The target is an acetyltransferase from Beggiatoa, annotated as an N-acetylglutamate synthase; the sequence may represent a single domain.

Target sequence: MAFISVAEPDDLSRIQRLLIDCHLPFEDLTPAHLQRFWVVKQGLTCIASIGLEEWGDIGLLRSLAVRFPHRNNDLASELVDMAELYAKDQKLKALYLLTTTAVAFFSKRHYQLITRENFPEVLKQTAEFHSLCPATAVCMWKPL

Starting antibody Fv: VH: QVQLQQWGAGLLKPSETLSLTCGVYGEPVNIYIWSWVRQPPGKRLEWIGEILNNIIINYHPSLKSRVTISLDMSKNQFSLNLTSVTAADTAVYFCARHPDILDDPSAPWGQGTLVTVSS VL: DIQMTQSPSFVSASVGDRVTITCRASQGIYGLLAWYQQKPGKAPKLVIYAADNLQSGVPSRFSGSGSGTEFTLTISSLQPEDFATYYCQHDGPPWSFGQGTKLEIK

Predicted starting complex, target first:
Amino acid sequence: MAFISVAEPDDLSRIQRLLIDCHLPFEDLTPAHLQRFWVVKQGLTCIASIGLEEWGDIGLLRSLAVRFPHRNNDLASELVDMAELYAKDQKLKALYLLTTTAVAFFSKRHYQLITRENFPEVLKQTAEFHSLCPATAVCMWKPL
Amino acid sequence: QVQLQQWGAGLLKPSETLSLTCGVYGEPVNIYIWSWVRQPPGKRLEWIGEILNNIIINYHPSLKSRVTISLDMSKNQFSLNLTSVTAADTAVYFCARHPDILDDPSAPWGQGTLVTVSS
Amino acid sequence: DIQMTQSPSFVSASVGDRVTITCRASQGIYGLLAWYQQKPGKAPKLVIYAADNLQSGVPSRFSGSGSGTEFTLTISSLQPEDFATYYCQHDGPPWSFGQGTKLEIK
Repeated sequence: MAFISVAEPDDLSRIQRLLIDCHLPFEDLTPAHLQRFWVVKQGLTCIASIGLEEWGDIGLLRSLAVRFPHRNNDLASELVDMAELYAKDQKLKALYLLTTTAVAFFSKRHYQLITRENFPEVLKQTAEFHSLCPATAVCMWKPL
Repeated sequence: QVQLQQWGAGLLKPSETLSLTCGVYGEPVNIYIWSWVRQPPGKRLEWIGEILNNIIINYHPSLKSRVTISLDMSKNQFSLNLTSVTAADTAVYFCARHPDILDDPSAPWGQGTLVTVSS
Repeated sequence: DIQMTQSPSFVSASVGDRVTITCRASQGIYGLLAWYQQKPGKAPKLVIYAADNLQSGVPSRFSGSGSGTEFTLTISSLQPEDFATYYCQHDGPPWSFGQGTKLEIK
């Protein structure tokens, strides 16, 4: 049974290490981001994470990562469920994301494809959209 | 277990259209990224293009004017059309699935189809 | 377009040898690199995905490493069934394949 918790400020370097090990963008993370990060820890090591950026009444999911030995999709699914429950509690109307490597995972969770042109303008100003994810990353969204 | 089987005509004359189909068995065709790849005799693999759910379609720039990839959800298949073929298009053609790291990192390929463009 | 350059183009080695194949990308690709094994007359088989993840069913003697622009595939103790051509691949789009490394066993 995994213990999901909100990231603490001291977890920043541990989350960055997780993202590096999973070959995901990490350079824009600040302590402020961690207030909307959920993690699974094993001792002092983060073994899974997800982040949420709130932008008005919509959210951007980011930094979903699971260490290879803990690739049971239950962790990734549980983290997405946690972020979605929080987003619904905060009355967000939709969640958006960019991915190159998890299209089927999110499709099975009822996220739908959206073109980069139709991606919300407010989210186009994020580091994820502009520079951190490849320009060819797939855009997806889900109404809440 | 996912399996890809491909079929289509293997002998063409110059100027004809190459048409290949890849049948997908064991998973839905509309949630994964699917590619066509070819290998000319004795040469490296060459990517032709990819498709995701008839919404995101990417082609190699050198082939973009002649290639069409499409997906048929009712038959769980995807296809390749390459127009105006020449001898340079002679190759073994493969269909393939992109791995999905959080879902299924396997990367199945079709068995390959030798396409020969005669003179 | 991202170009993938492999070295060496050809390796002749004995059973039990350690073999290392390298791949260089013309620009940074993070860890978006795969290694494929192809035997004559067969479709390529994925060996390593996302730079350093071993595909299910692939022997543990295979390993991958690298990030950014430089990547390696290592076979720690070569076996007779490992002779094949190995390709690195960046999954763009467009996908880019290296020119291949043909591994022959003495």

The site centres on target residues T101 to K108, which run from a loop into a helix, with L64, L113, V138 and the H23 and T136 loops around them. Numbering is sequential along each chain, not by an antibody scheme. All structures and binding effects are computed, and however plausible, none has been measured. Each trial modifies the template, the best design so far.

## Trial 1: heavy-chain D103Y

D103, in CDR-H3, lies against target A104 and F105 and forms a salt bridge with K108. Due to D103Y, the predicted interaction is undermined, and the template stays. Tyrosine touches the same residues but cannot pair with the lysine's charge, the likely cost. Light-chain G92 also loses its hydrogen bond to target T136.

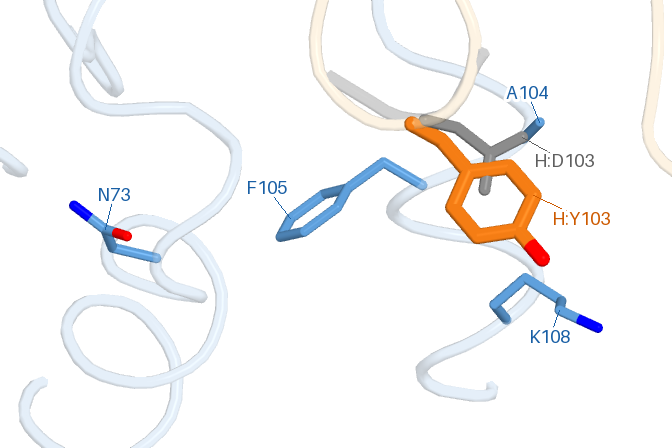
Heavy-chain D103Y near target A104, F105 and K108, with the old side chain gray, the new one orange and target residues blue. Here and below, any dashes link polar atoms that lie close in one sampled model; only those that persist from model to model count as bonds in the text.

## Trial 2: light-chain N53Y

N53, in CDR-L2, makes no steady contact with the target. With N53Y, the binder is expected to bind about as tightly, so the mutation is not kept. The ring reaches target P69, apparently too small an addition to matter.

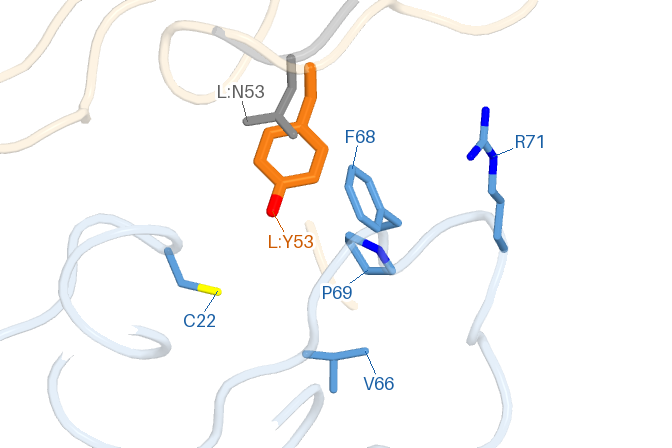
Light-chain N53Y beside target F68, P69 and R71.

## Trial 3: light-chain A50G/A51K/N53I

In CDR-L2, A50 grazes target H23, A51 rests against it, and N53 is free. The A50G/A51K/N53I variant is dropped, as it is predicted to bind worse. The G50 backbone hydrogen-bonds to H23, K51 lies against H23, and I53 meets target F68. However, light-chain D52 and Y30 lose their hydrogen bonds to target H23 and L132, respectively. Those losses may outweigh the gains, but no single mutation can be blamed.

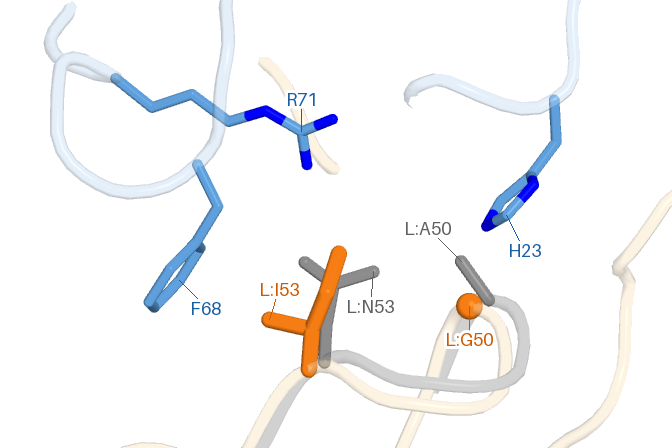
Light-chain A50G and N53I with target H23, F68 and R71.

## Trial 4: heavy-chain I55V

I55, in CDR-H2, sits against target L113. As for I55V, the modelled binder ends up binding about as well as before, and the template is unchanged. Valine still reaches L113, suggesting that this hydrophobic contact does not need isoleucine's extra carbon.

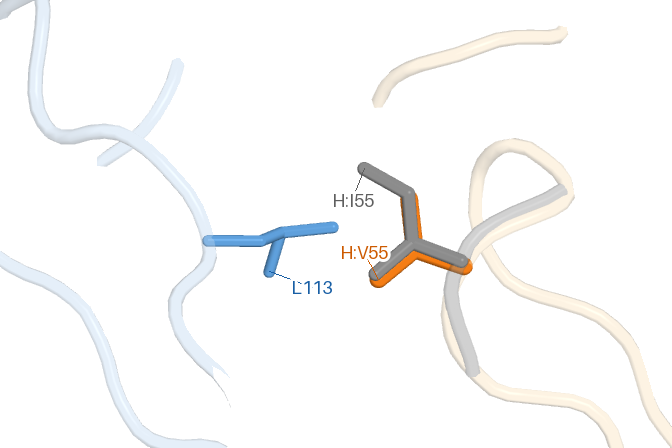
Heavy-chain I55V next to target L113.

## Trial 5: light-chain L32P

L32, in CDR-L1, only brushes target T100, T101 and P134. Versus the template, L32P is predicted to bind better and is carried forward. Proline settles against T101, while light-chain Y30 trades its bond to target L132 for contact with target L24 and a hydrogen bond to target E27. Light-chain D52 and G92 lose their hydrogen bonds. Proline restricts the backbone and may hold the loop in a better-fitting shape.

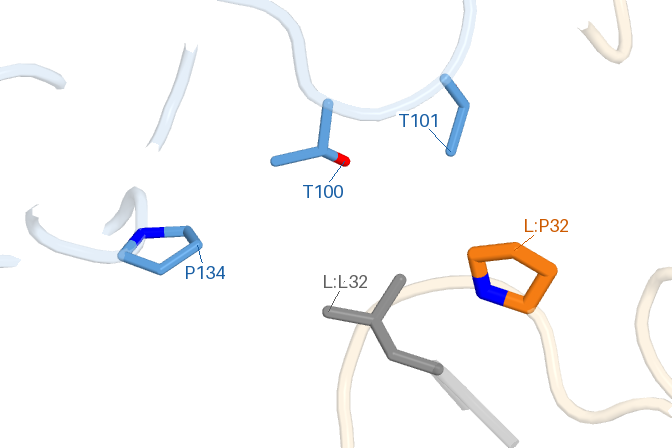
Light-chain L32P with target T100, T101 and P134.

## Trial 6: heavy-chain H98G

H98, in CDR-H3, makes marginal contact with target T100. Due to H98G, the computed interaction is essentially undisturbed, and histidine is retained. Glycine has no steady contact, and heavy-chain D100 loses part of its hold on target V103 to F105. The contacts do not explain why this costs so little.

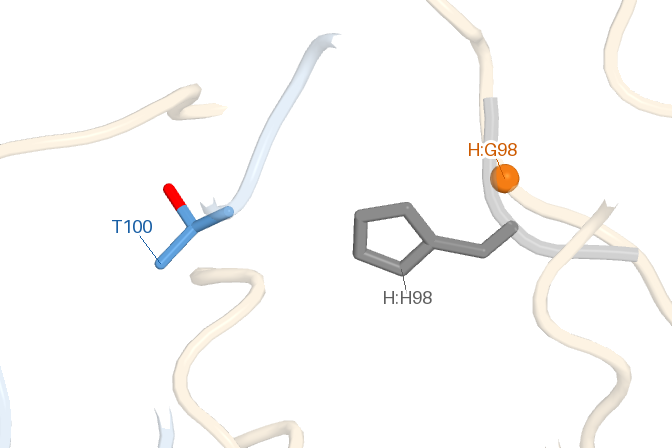
Heavy-chain H98G near target T100.

## Trial 7: heavy-chain D100N/light-chain Y30L

D100, in CDR-H3, touches target A102 and A104 and hydrogen-bonds to the backbone of V103, A104 and F105. Y30 contacts target L24, P25 and E27. With D100N/Y30L, the binder is expected to bind far less tightly, and both are discarded. No reliable bound structure emerges. Backbone NH groups at the start of a helix favor a negative charge, which asparagine lacks, but Y30L may also contribute.

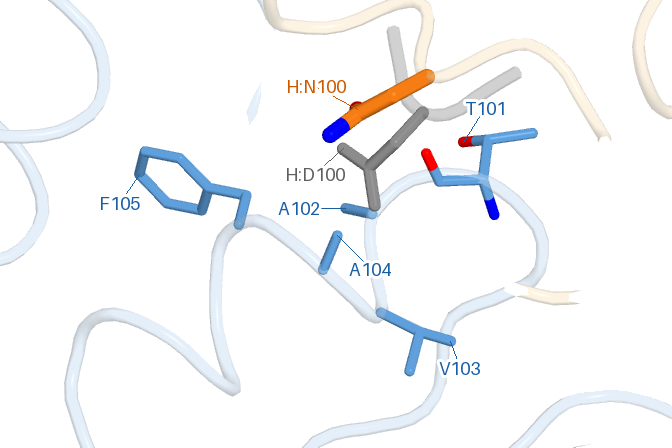
Heavy-chain D100N beside target T101 to F105.

## Trial 8: heavy-chain L52R

L52, in CDR-H2, nestles among target V103, L113 and V138. The L52R variant is predicted to bind far worse and is rejected. Arginine retains only V138, and heavy-chain I56 loses its own contact with that residue. A long, charged side chain probably suits this hydrophobic patch poorly.

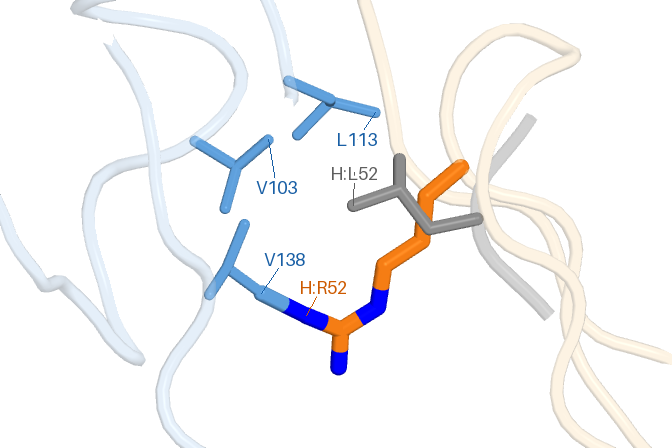
Heavy-chain L52R with target V103, L113 and V138.

## Trial 9: heavy-chain I101L/light-chain Y30F

I101, in CDR-H3, touches target P69 and T101 and shares a backbone hydrogen bond with T101. Y30 still contacts target L24, P25 and E27. As for I101L/Y30F, predicted binding ends up about where it was, and neither is adopted. L101 loses P69 but preserves both interactions with T101, while F30 has no steady contact. The Y30 contacts thus seem dispensable, pointing toward D100N as the larger problem in trial 7.

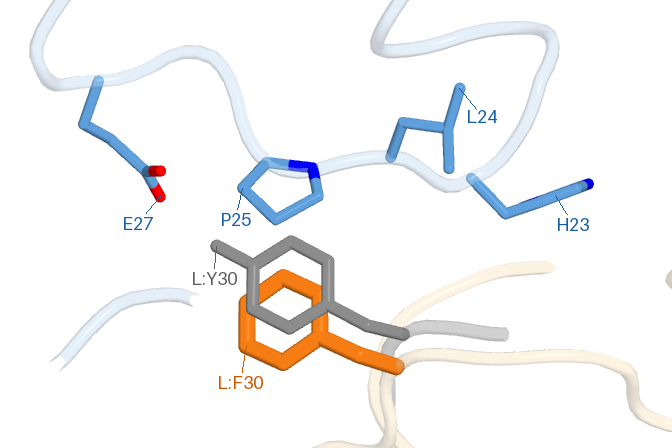
Light-chain Y30F near target H23, L24, P25 and E27.

## Trial 10: heavy-chain D100I

This trial changes only D100, the partner of the target's V103 to F105 backbone. Versus the template, D100I is computed to bind far worse, so aspartate stays. The binder again cannot be placed with confidence. Isoleucine's side chain accepts no hydrogen bonds, and together with trial 7 this suggests that the carboxylate anchors the loop.

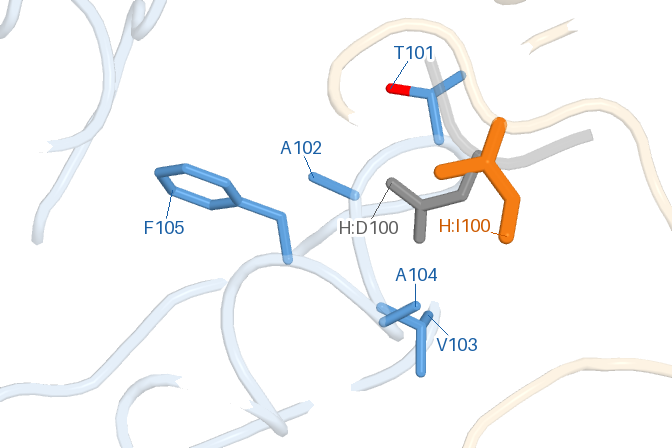
Heavy-chain D100I beside target T101 to F105.

## Trial 11: heavy-chain Y32L

Y32, in CDR-H1, lies against target A104, close to K108. Due to Y32L, the modelled interaction is severely undermined, and the mutation is set aside. Leucine still touches A104, but heavy-chain I31 loses target A104 and S107, and heavy-chain L52 loses V138. A branched, wholly nonpolar side chain here may unsettle the neighboring loops.

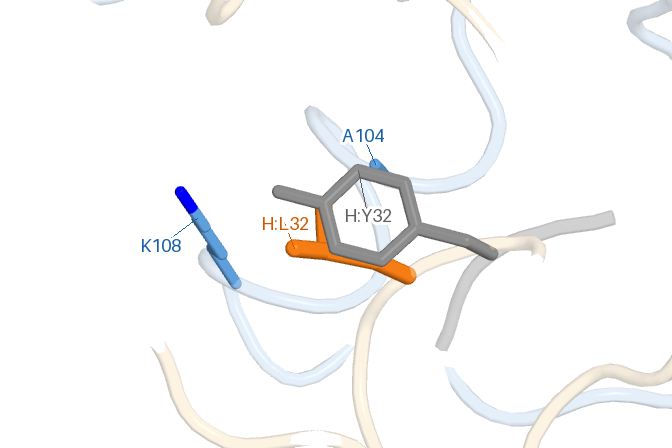
Heavy-chain Y32L with target A104 and K108.

## Trial 12: heavy-chain L102F/light-chain N53Y

L102, in CDR-H3, occupies a pocket formed by target L64, V66, A76, A102 and F105. N53 now skims target F68 and P69. With L102F/N53Y, the binder is expected to bind more tightly, and this becomes the template. F102 touches the same pocket residues, Y53 meets target F68 and R71, and heavy-chain I101 also reaches R71. The larger ring plausibly fills the hydrophobic pocket better. N53Y alone was neutral, but on an earlier template, so the credit cannot be firmly assigned.

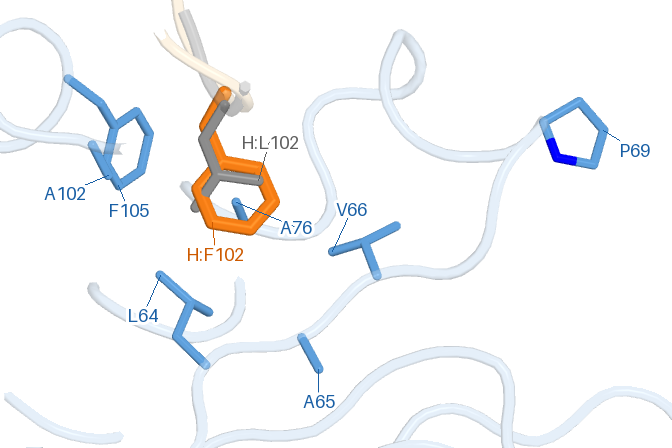
Heavy-chain L102F among target L64, V66, A76, A102 and F105.

## Trial 13: heavy-chain I31V/Y32Q/light-chain P94R

In CDR-H1, I31 contacts target A104, S107 and K108, while Y32 touches A104 and hydrogen-bonds to K108. P94, in CDR-L3, has no steady contact. The I31V/Y32Q/P94R variant is predicted to bind better and is kept.

V31 touches S107 and hydrogen-bonds to it through its backbone, Q32 retains A104, and R94 reaches target T136. Heavy-chain E27 gains a salt bridge with K108, although the like charge of heavy-chain R97 also comes close. The target R71 contacts and light-chain Y30's hydrogen bond disappear. Smaller CDR-H1 residues may give heavy-chain E27 access to the lysine, with glutamine preserving a polarity that leucine lacked, but the mutations are not tested separately.

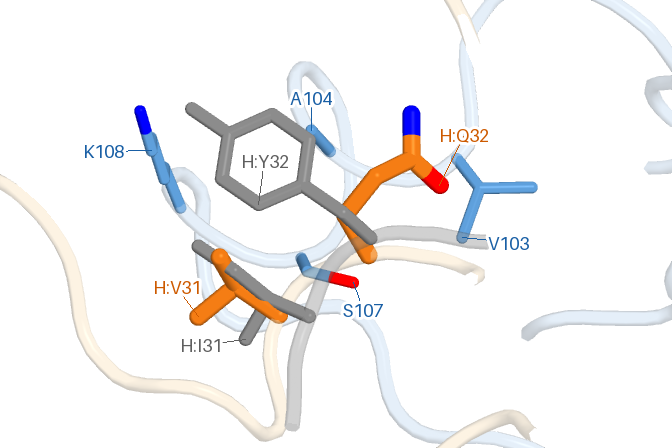
Heavy-chain I31V/Y32Q with target V103, A104, S107 and K108.

## Trial 14: heavy-chain V31I/light-chain R94A

V31 engages target S107, and R94 rests on target T136. As for V31I/R94A, the binder ends up binding far worse in the prediction, and the template stands. I31 touches S107 and K108 without the backbone hydrogen bond, and A94 has no steady contact. Heavy-chain Q32 loses target A104, and the salt bridge from heavy-chain E27 to K108 breaks. Isoleucine may crowd the lysine, though the loss of R94 could matter as well.

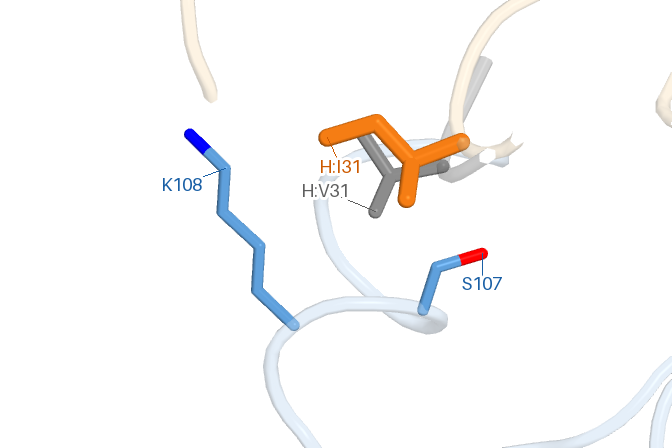
Heavy-chain V31I next to target S107 and K108.

## Trial 15: heavy-chain D103I

D103 still touches target A104 and F105 and pairs with K108. Versus the template, D103I is predicted to bind worse and is not retained. Isoleucine keeps the packing, but K108 loses its salt bridges to both this position and heavy-chain E27. The V31 hydrogen bond and Q32 contact in the heavy chain also go, and new contacts with target R71, L113 and T136 do not compensate. As with tyrosine, the missing negative charge is the likely cause.

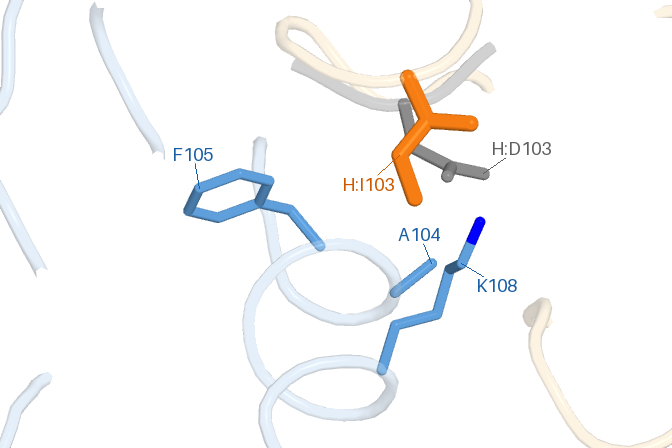
Heavy-chain D103I with target A104, F105 and K108.

## Final design

The best design is that of trial 13, carrying heavy-chain I31V/Y32Q/L102F and light-chain L32P/N53Y/P94R. It is predicted to bind far better than the start, with a confidently modelled interface.

Final sequence: VH: QVQLQQWGAGLLKPSETLSLTCGVYGEPVNVQIWSWVRQPPGKRLEWIGEILNNIIINYHPSLKSRVTISLDMSKNQFSLNLTSVTAADTAVYFCARHPDIFDDPSAPWGQGTLVTVSS VL: DIQMTQSPSFVSASVGDRVTITCRASQGIYGPLAWYQQKPGKAPKLVIYAADYLQSGVPSRFSGSGSGTEFTLTISSLQPEDFATYYCQHDGPRWSFGQGTKLEIK

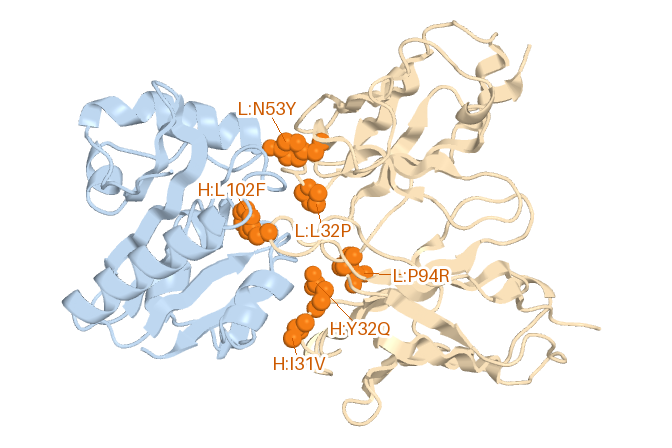
The final complex, with the target pale blue, the binder pale orange and side chains that differ from the start as orange spheres.

## What the target favors

The predictions favor an interface built around CDR-H3: aspartate at heavy-chain 100 against the start of the target helix, a backbone hydrogen bond from 101 to target T101, a large hydrophobic residue such as phenylalanine in the pocket at 102, and aspartate at 103 facing target K108. Heavy-chain E27 adds to that charge pairing in the presence of V31 and Q32. The target's V103/L113/V138 patch suits leucine at heavy-chain 52, with isoleucine or valine at 55.

In the light chain, proline at 32 is favored on its own evidence, whereas Y53 and R94 are supported only in combination. Light-chain 30 and heavy-chain 98 appear more tolerant.

The changes to avoid, by these predictions, are neutral replacements for heavy-chain D100 or D103, arginine in the hydrophobic patch, leucine at heavy-chain 32, and the combinations light-chain A50G/A51K/N53I and heavy-chain V31I/light-chain R94A.